Ranking nanobody variants against a Haloferax DUF4258 protein

The target was a DUF4258 domain-containing protein from Haloferax: MAVEPPPAEFTAYEPTRHVIQHAKGLSKGPNRHVDADLLRECIESGAARKVNRGMWRFEKEIAGVEFAVVVSSDSNEIITAFPTVVNRAEAEHIGYWADDELDDLEAAQEYHEQKPREY

The starting binder was a nanobody (VHH): EVKLVESGGGLVQPGGSLRLSCAASGRTLSNFYLGWYRQTPGKQRDLVAGILPSGRTKYGDSVKGRFTISRDNTKNTVYLQMNSLKPEDTAVYYCAAISYNPNTPRTDEYWGQGTQVTVSS

Modelled complex:
Amino acid sequence: MAVEPPPAEFTAYEPTRHVIQHAKGLSKGPNRHVDADLLRECIESGAARKVNRGMWRFEKEIAGVEFAVVVSSDSNEIITAFPTVVNRAEAEHIGYWADDELDDLEAAQEYHEQKPREY
Amino acid sequence: EVKLVESGGGLVQPGGSLRLSCAASGRTLSNFYLGWYRQTPGKQRDLVAGILPSGRTKYGDSVKGRFTISRDNTKNTVYLQMNSLKPEDTAVYYCAAISYNPNTPRTDEYWGQGTQVTVSS
């Protein structure tokens, strides 16, 4: 039996406090530049990938930066979201992200690489 | 393969308006990042406005409040409404369509040939 991915609808999920704080720039870590619009973009048009039981990732590249949005299909929550790959040369070529935003995103990507989770 | 054709450029007086259009053929653009860029001789190409499939927009600082990007997926077309034009907006304007493909090492990237906008009294 095929395992069906969770809903590709942003409104199906509740963001956790962790996600809300990052979206408002209130976290202690590097700014991830993940707001509600970016969460919606990843969930509604990104590629869904099962991470483990009850946990899924929606992955999307946005103008040279790949993001992951992690959801729990058990609780219908957005658990976390972060940049996974910053292709700096491609991102600068496209120019959607400002240079200071790219600095933040690279720092956020490196932060997550140093403290990986199983998702 | 995607072919992009810009139109709507021309000569306009300061304070005037123009509407640029970029029509695509070959593939639908509904899942593409679409952007308008401009370039003057001797300078790098600058983002004017970008729009994601979700409708999220971004604008260059010098055009915020004056320019509006929009897309019409049924016509496979992206638009740039340019109001309150200034001489500094004089440039060749290009549209670009960039699709995300997680199965390749690079995104598919298409550019138009450009349309001249000249703002002069």

The target site combined a hydrophobic patch (I62, I94, Y96) with many acidic residues, including E41 on one helix and E90 on another. The nanobody met it with all three CDRs and framework residues Y37 and L47. All structures and binding effects here were inferred by computation, not observed.

Numbering is sequential along each chain, with no antibody scheme. Mutations were always in the binder, and each candidate was built from and compared with the incumbent, the best design so far.

Y to S at position 33 ranked far worse. This CDR1 tyrosine had rested against target I94 and Y96, and the candidate had no reliable pose. Serine was probably too small and polar to cover that patch.

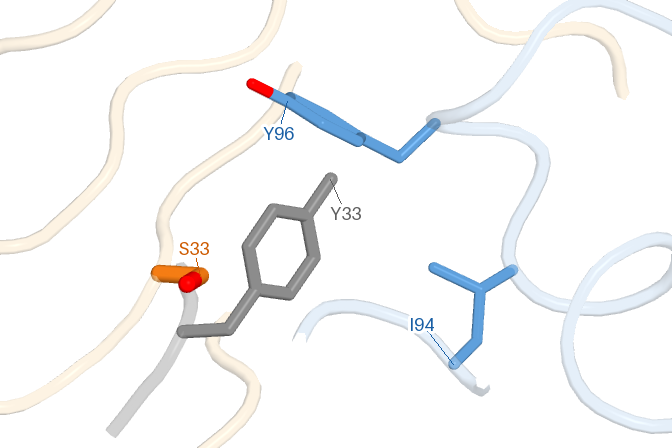
Y to S at position 33, with the old side chain gray, the new one orange, and target I94 and Y96 blue. Here and below, any dashes link polar atoms that lie close in one sampled model; the text follows the consensus of the predictions, so the two can differ.

Combining Y to N at position 33, L to N at position 52 and I to Y at position 98 was predicted to be very damaging. The original residues had together covered target I62, I94 and Y96. No convincing complex emerged, perhaps because hydrophobic cover was lost, though no single mutation could be blamed.

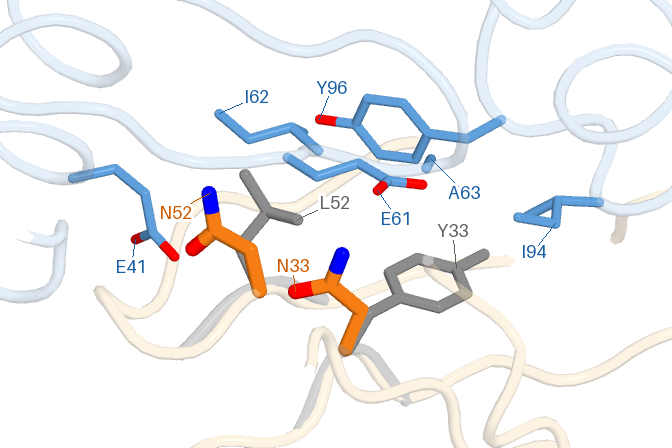
Y to N at position 33 and L to N at position 52, overlaid on the incumbent's pose near target I62, I94 and Y96.

A candidate with N to Q at position 31, P to R at position 53 and R to Y at position 56 ranked far worse. Binder N31 had only grazed the target, P53 had touched target E41, and R56 had formed a salt bridge with target D35. Tyrosine cannot supply that charge, one possible reason the pose became uncertain.

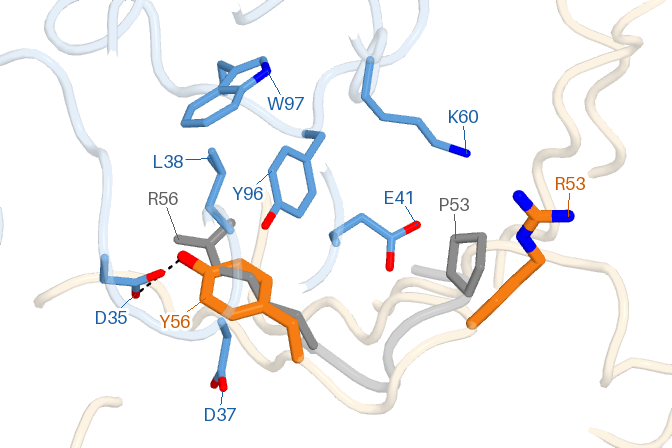
R to Y at position 56 and P to R at position 53, near target D35, E41 and Y96.

L to V at position 52, S to G at position 54 and I to V at position 98 together ranked much worse. All three shortened contacting side chains, which had met target I62 and Y96, E41, and I94 respectively. The combined trimming may explain why no dependable pose remained.

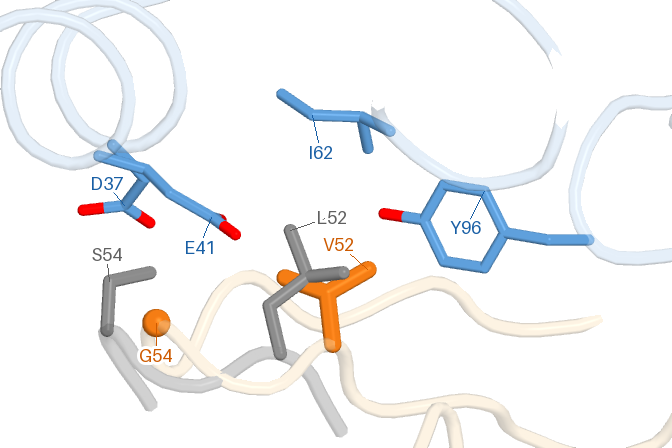
L to V at position 52 and S to G at position 54, near target E41, I62 and Y96.

The set of L to I at position 52, K to F at position 58 and Y to N at position 100 was predicted to be severely damaging. It removed the charge paired with target E101 and reshaped side chains facing target I62, Y96 and E61. The binder could not be placed reliably, and the three effects were inseparable.

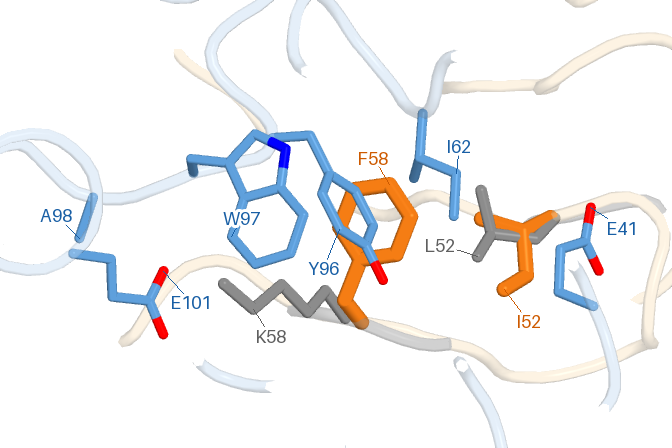
K to F at position 58 and L to I at position 52, overlaid on the incumbent's pose near target I62, Y96 and E101.

Y to I at position 33 was predicted to be tolerated, ranking about level, and was not kept. Isoleucine held on to target Y96 and exchanged I94 for I62, while binder L52 lost its own contact with I62. Set beside serine, this suggested that hydrophobic bulk mattered more than the ring.

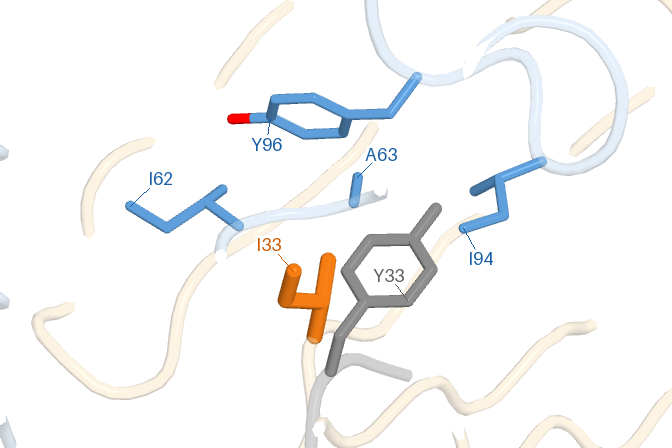
Y to I at position 33, with target I62, A63, I94 and Y96.

S to L at position 54 ranked far better and gave a new incumbent. Serine in this CDR2 position had hydrogen-bonded to target E41. Leucine lay along target R40, E41 and E44, with backbone hydrogen bonds to the first two. Binder G55 and R56 added backbone bonds to E41, although P53 loosened. Long charged side chains have nonpolar stems, so leucine plausibly found a packing surface there and seated the loop more closely.

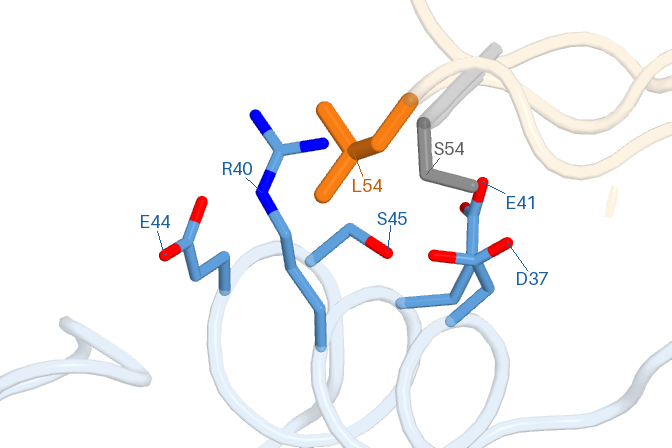
S to L at position 54, with target R40, E41 and E44.

With L54 carried forward, Y to D at position 100 ranked about the same and was set aside. This CDR3 residue traded packing against target E61 for packing and a salt bridge with target K60, apparently an even exchange.

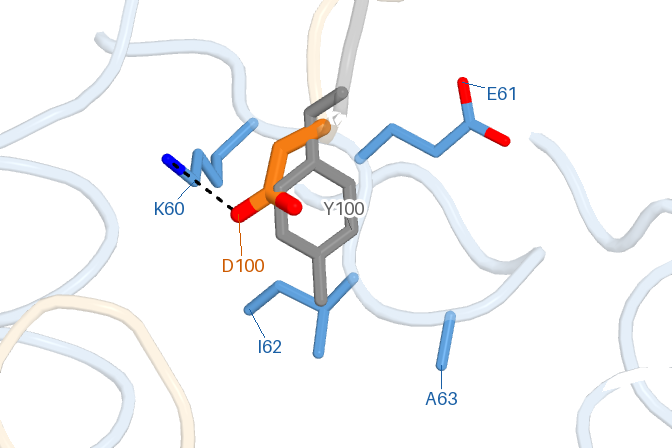
Y to D at position 100, with target K60 and E61.

T to H at position 107 was predicted to be tolerated, leaving the incumbent in place. Threonine had hydrogen-bonded to target E90, which histidine merely brushed, so that bond seemed to contribute little.

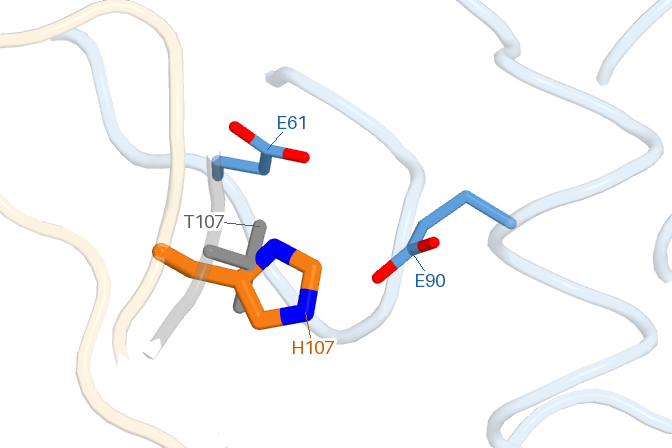
T to H at position 107, with target E61 and E90.

L to S at position 52 was predicted to be highly damaging. Leucine had nestled among target E41, I62 and Y96, and the candidate lacked a credible pose. Serine presumably left that largely nonpolar space unfilled.

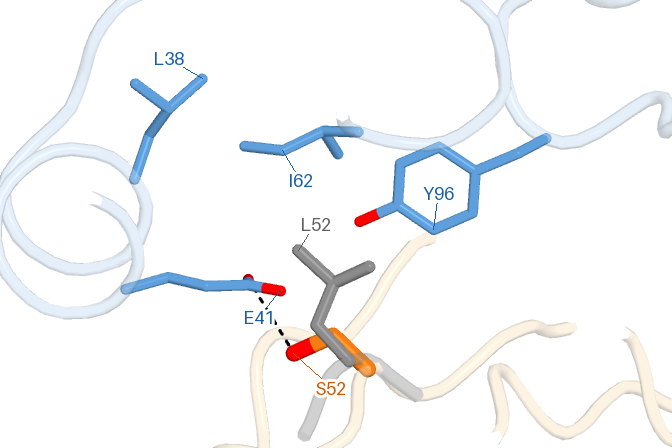
L to S at position 52, with target E41, I62 and Y96.

L to Y at position 52 also ranked far worse. No trustworthy pose showed a ring taking over leucine's contacts with target E41, I62 and Y96. Since smaller and larger residues both fared poorly, close shape matching probably mattered here.

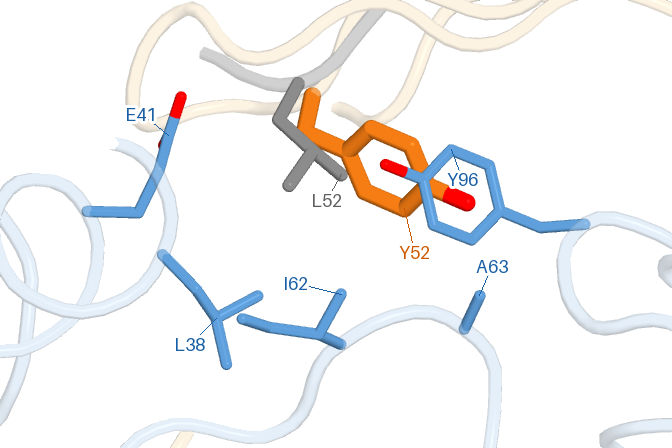
L to Y at position 52, overlaid on the incumbent's pose near target E41, I62 and Y96.

P to H at position 53 left the ranking essentially unchanged and was not retained. Proline had only skimmed target E41 and K60. Histidine reached target S45, a contact that brought no evident benefit.

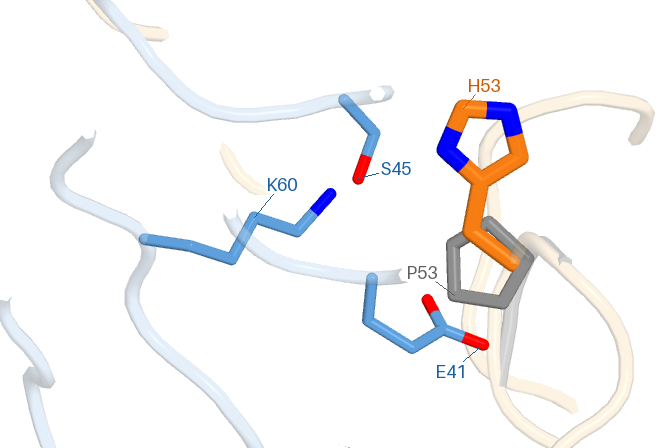
P to H at position 53, with target E41, S45 and K60.

Y to I at position 33, now alongside L54, was predicted to be advantageous and joined the incumbent. Packing moved from target I94 and Y96 to I62, A63 and Y96, and binder Y37 shifted from target I94 to G95. This time binder L52 kept its contact with target I62. The altered CDR2 may thus have let a previously neutral mutation pay off.

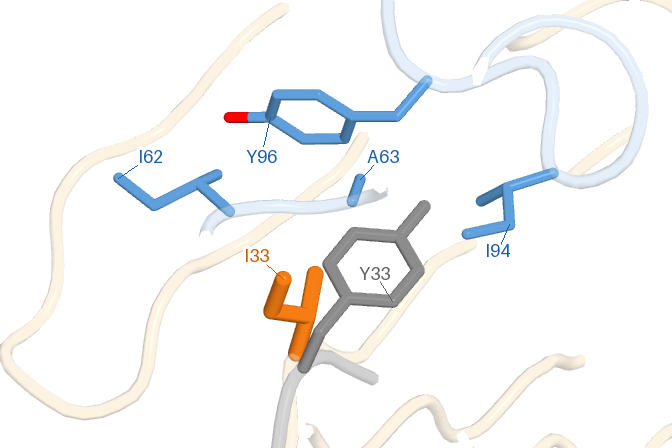
Y to I at position 33, with target I62, A63, I94 and Y96.

I to L at position 98, P to L at position 105 and T to L at position 107 ranked better together, and all were carried forward. Binder L98 still met target I94, and L105 hardly reached target E90. L107 gave up threonine's side-chain hydrogen bond but kept the backbone one to E90, and spread across target E61, A63, E90 and I94. Elsewhere, binder E109 gained contact with target I94, and R56 lost its hydrogen bond to target Y96. Broader CDR3 packing was a plausible cause, but no mutation was isolated.

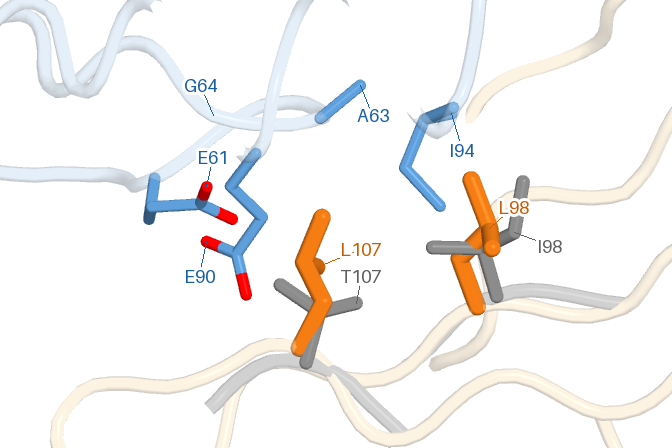
T to L at position 107 and I to L at position 98, with target E61, A63, E90 and I94.

L to V at position 105 was predicted to be tolerated, without displacing the incumbent. The faint touch on target E90 disappeared, as did binder L107's contact with target E61, suggesting that neither mattered much.

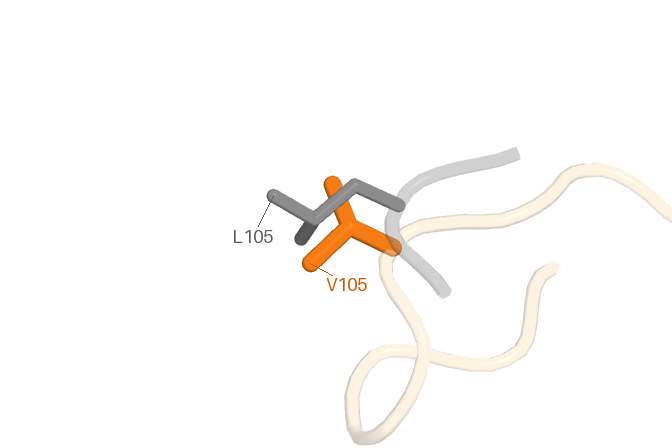
L to V at position 105, with no target residue near enough to draw.

Together, L to D at position 52, Y to L at position 100 and R to H at position 106 ranked far worse. The old residues at 100 and 106 had met target E61 and, faintly, E90. No reliable pose remained. Aspartate at 52 would put a negative charge beside target E41 and the hydrophobic patch, a likely but unisolated cause.

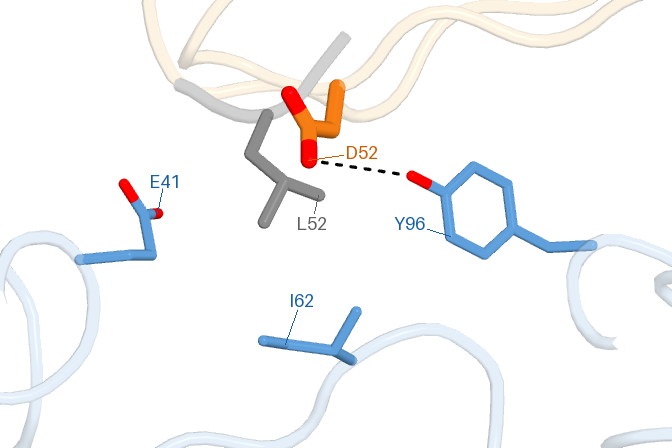
L to D at position 52, with target E41, I62 and Y96.

L to N at position 54 was predicted to be strongly damaging. Leucine's packing along target R40, E41 and E44 gave way to an uncertain pose. Asparagine is similar in size but polar, which pointed to the value of a nonpolar surface here.

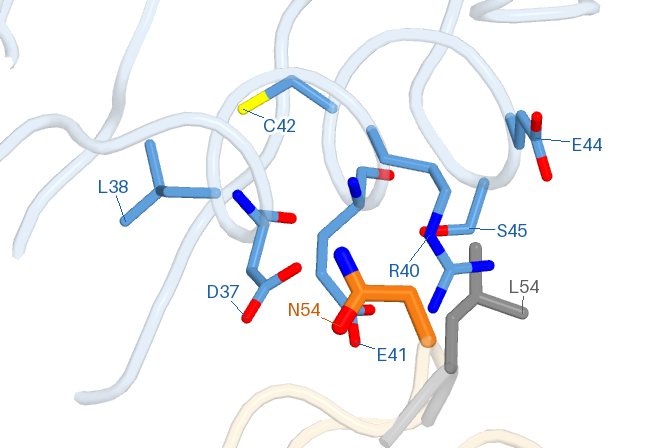
L to N at position 54, overlaid on the incumbent's pose near target R40, E41 and E44.

R to K at position 106 ranked level with the incumbent and was not adopted. Arginine had just grazed target E90, and lysine made no lasting contact. Binder L107 lost its packing on target E61 and backbone bond to E90 at no apparent cost.

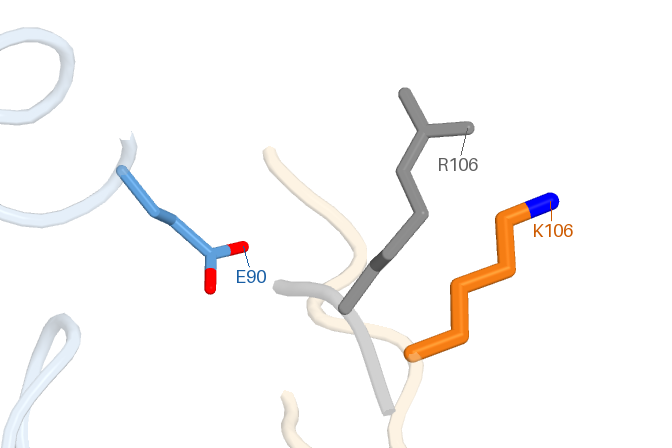
R to K at position 106, with target E90.

I to F at position 33, L to S at position 54 and Y to R at position 100 ranked much worse as a group. The replaced residues had met target I62 and Y96, the E41 helix, and E61 respectively, and the new pose was unresolved. Reversing the favorable mutation at 54 probably contributed, but the starting design had docked with serine there, so the others may have mattered too.

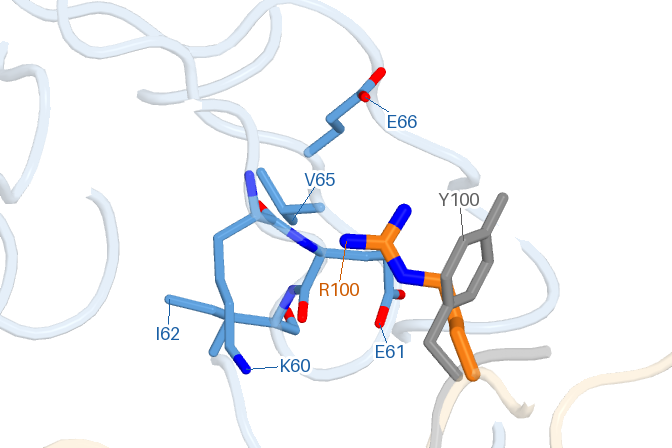
Y to R at position 100, overlaid on the incumbent's pose near target K60 and E61.

The best design overall carried I33, L54, L98, L105 and L107, ranked far better than the start, and had a confidently predicted interface: EVKLVESGGGLVQPGGSLRLSCAASGRTLSNFILGWYRQTPGKQRDLVAGILPLGRTKYGDSVKGRFTISRDNTKNTVYLQMNSLKPEDTAVYYCAALSYNPNTLRLDEYWGQGTQVTVSS

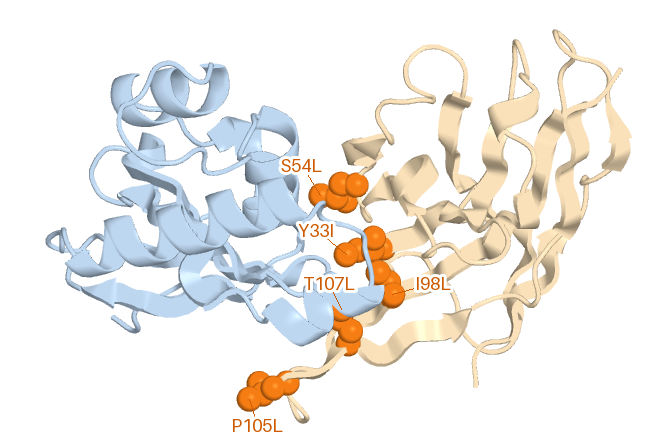
The final complex, with the target pale blue, the binder pale orange, and side chains that differ from the start as orange spheres.

For this target, the predictions favored aliphatic packing bordered by polar contacts. The clearest preferences were leucine at binder position 54, along target R40, E41 and E44, and leucine at 52 with isoleucine at 33, over target I62 and Y96. Leucines at 98 and 107 covered target I94, though they were supported only as a group with L105. Binder R56 and K58 paired with target D35 and E101, and binder Y37 and E109 hydrogen-bonded to the target's I94 backbone and H93, but none of these four was tested alone.

Binder positions 53, 100, 105 and 106 accepted the single mutations tried, without gain. What the predictions disfavored was a small polar residue at 33, a polar one at 54, and replacing the leucine at 52 with something either small and polar or large and aromatic.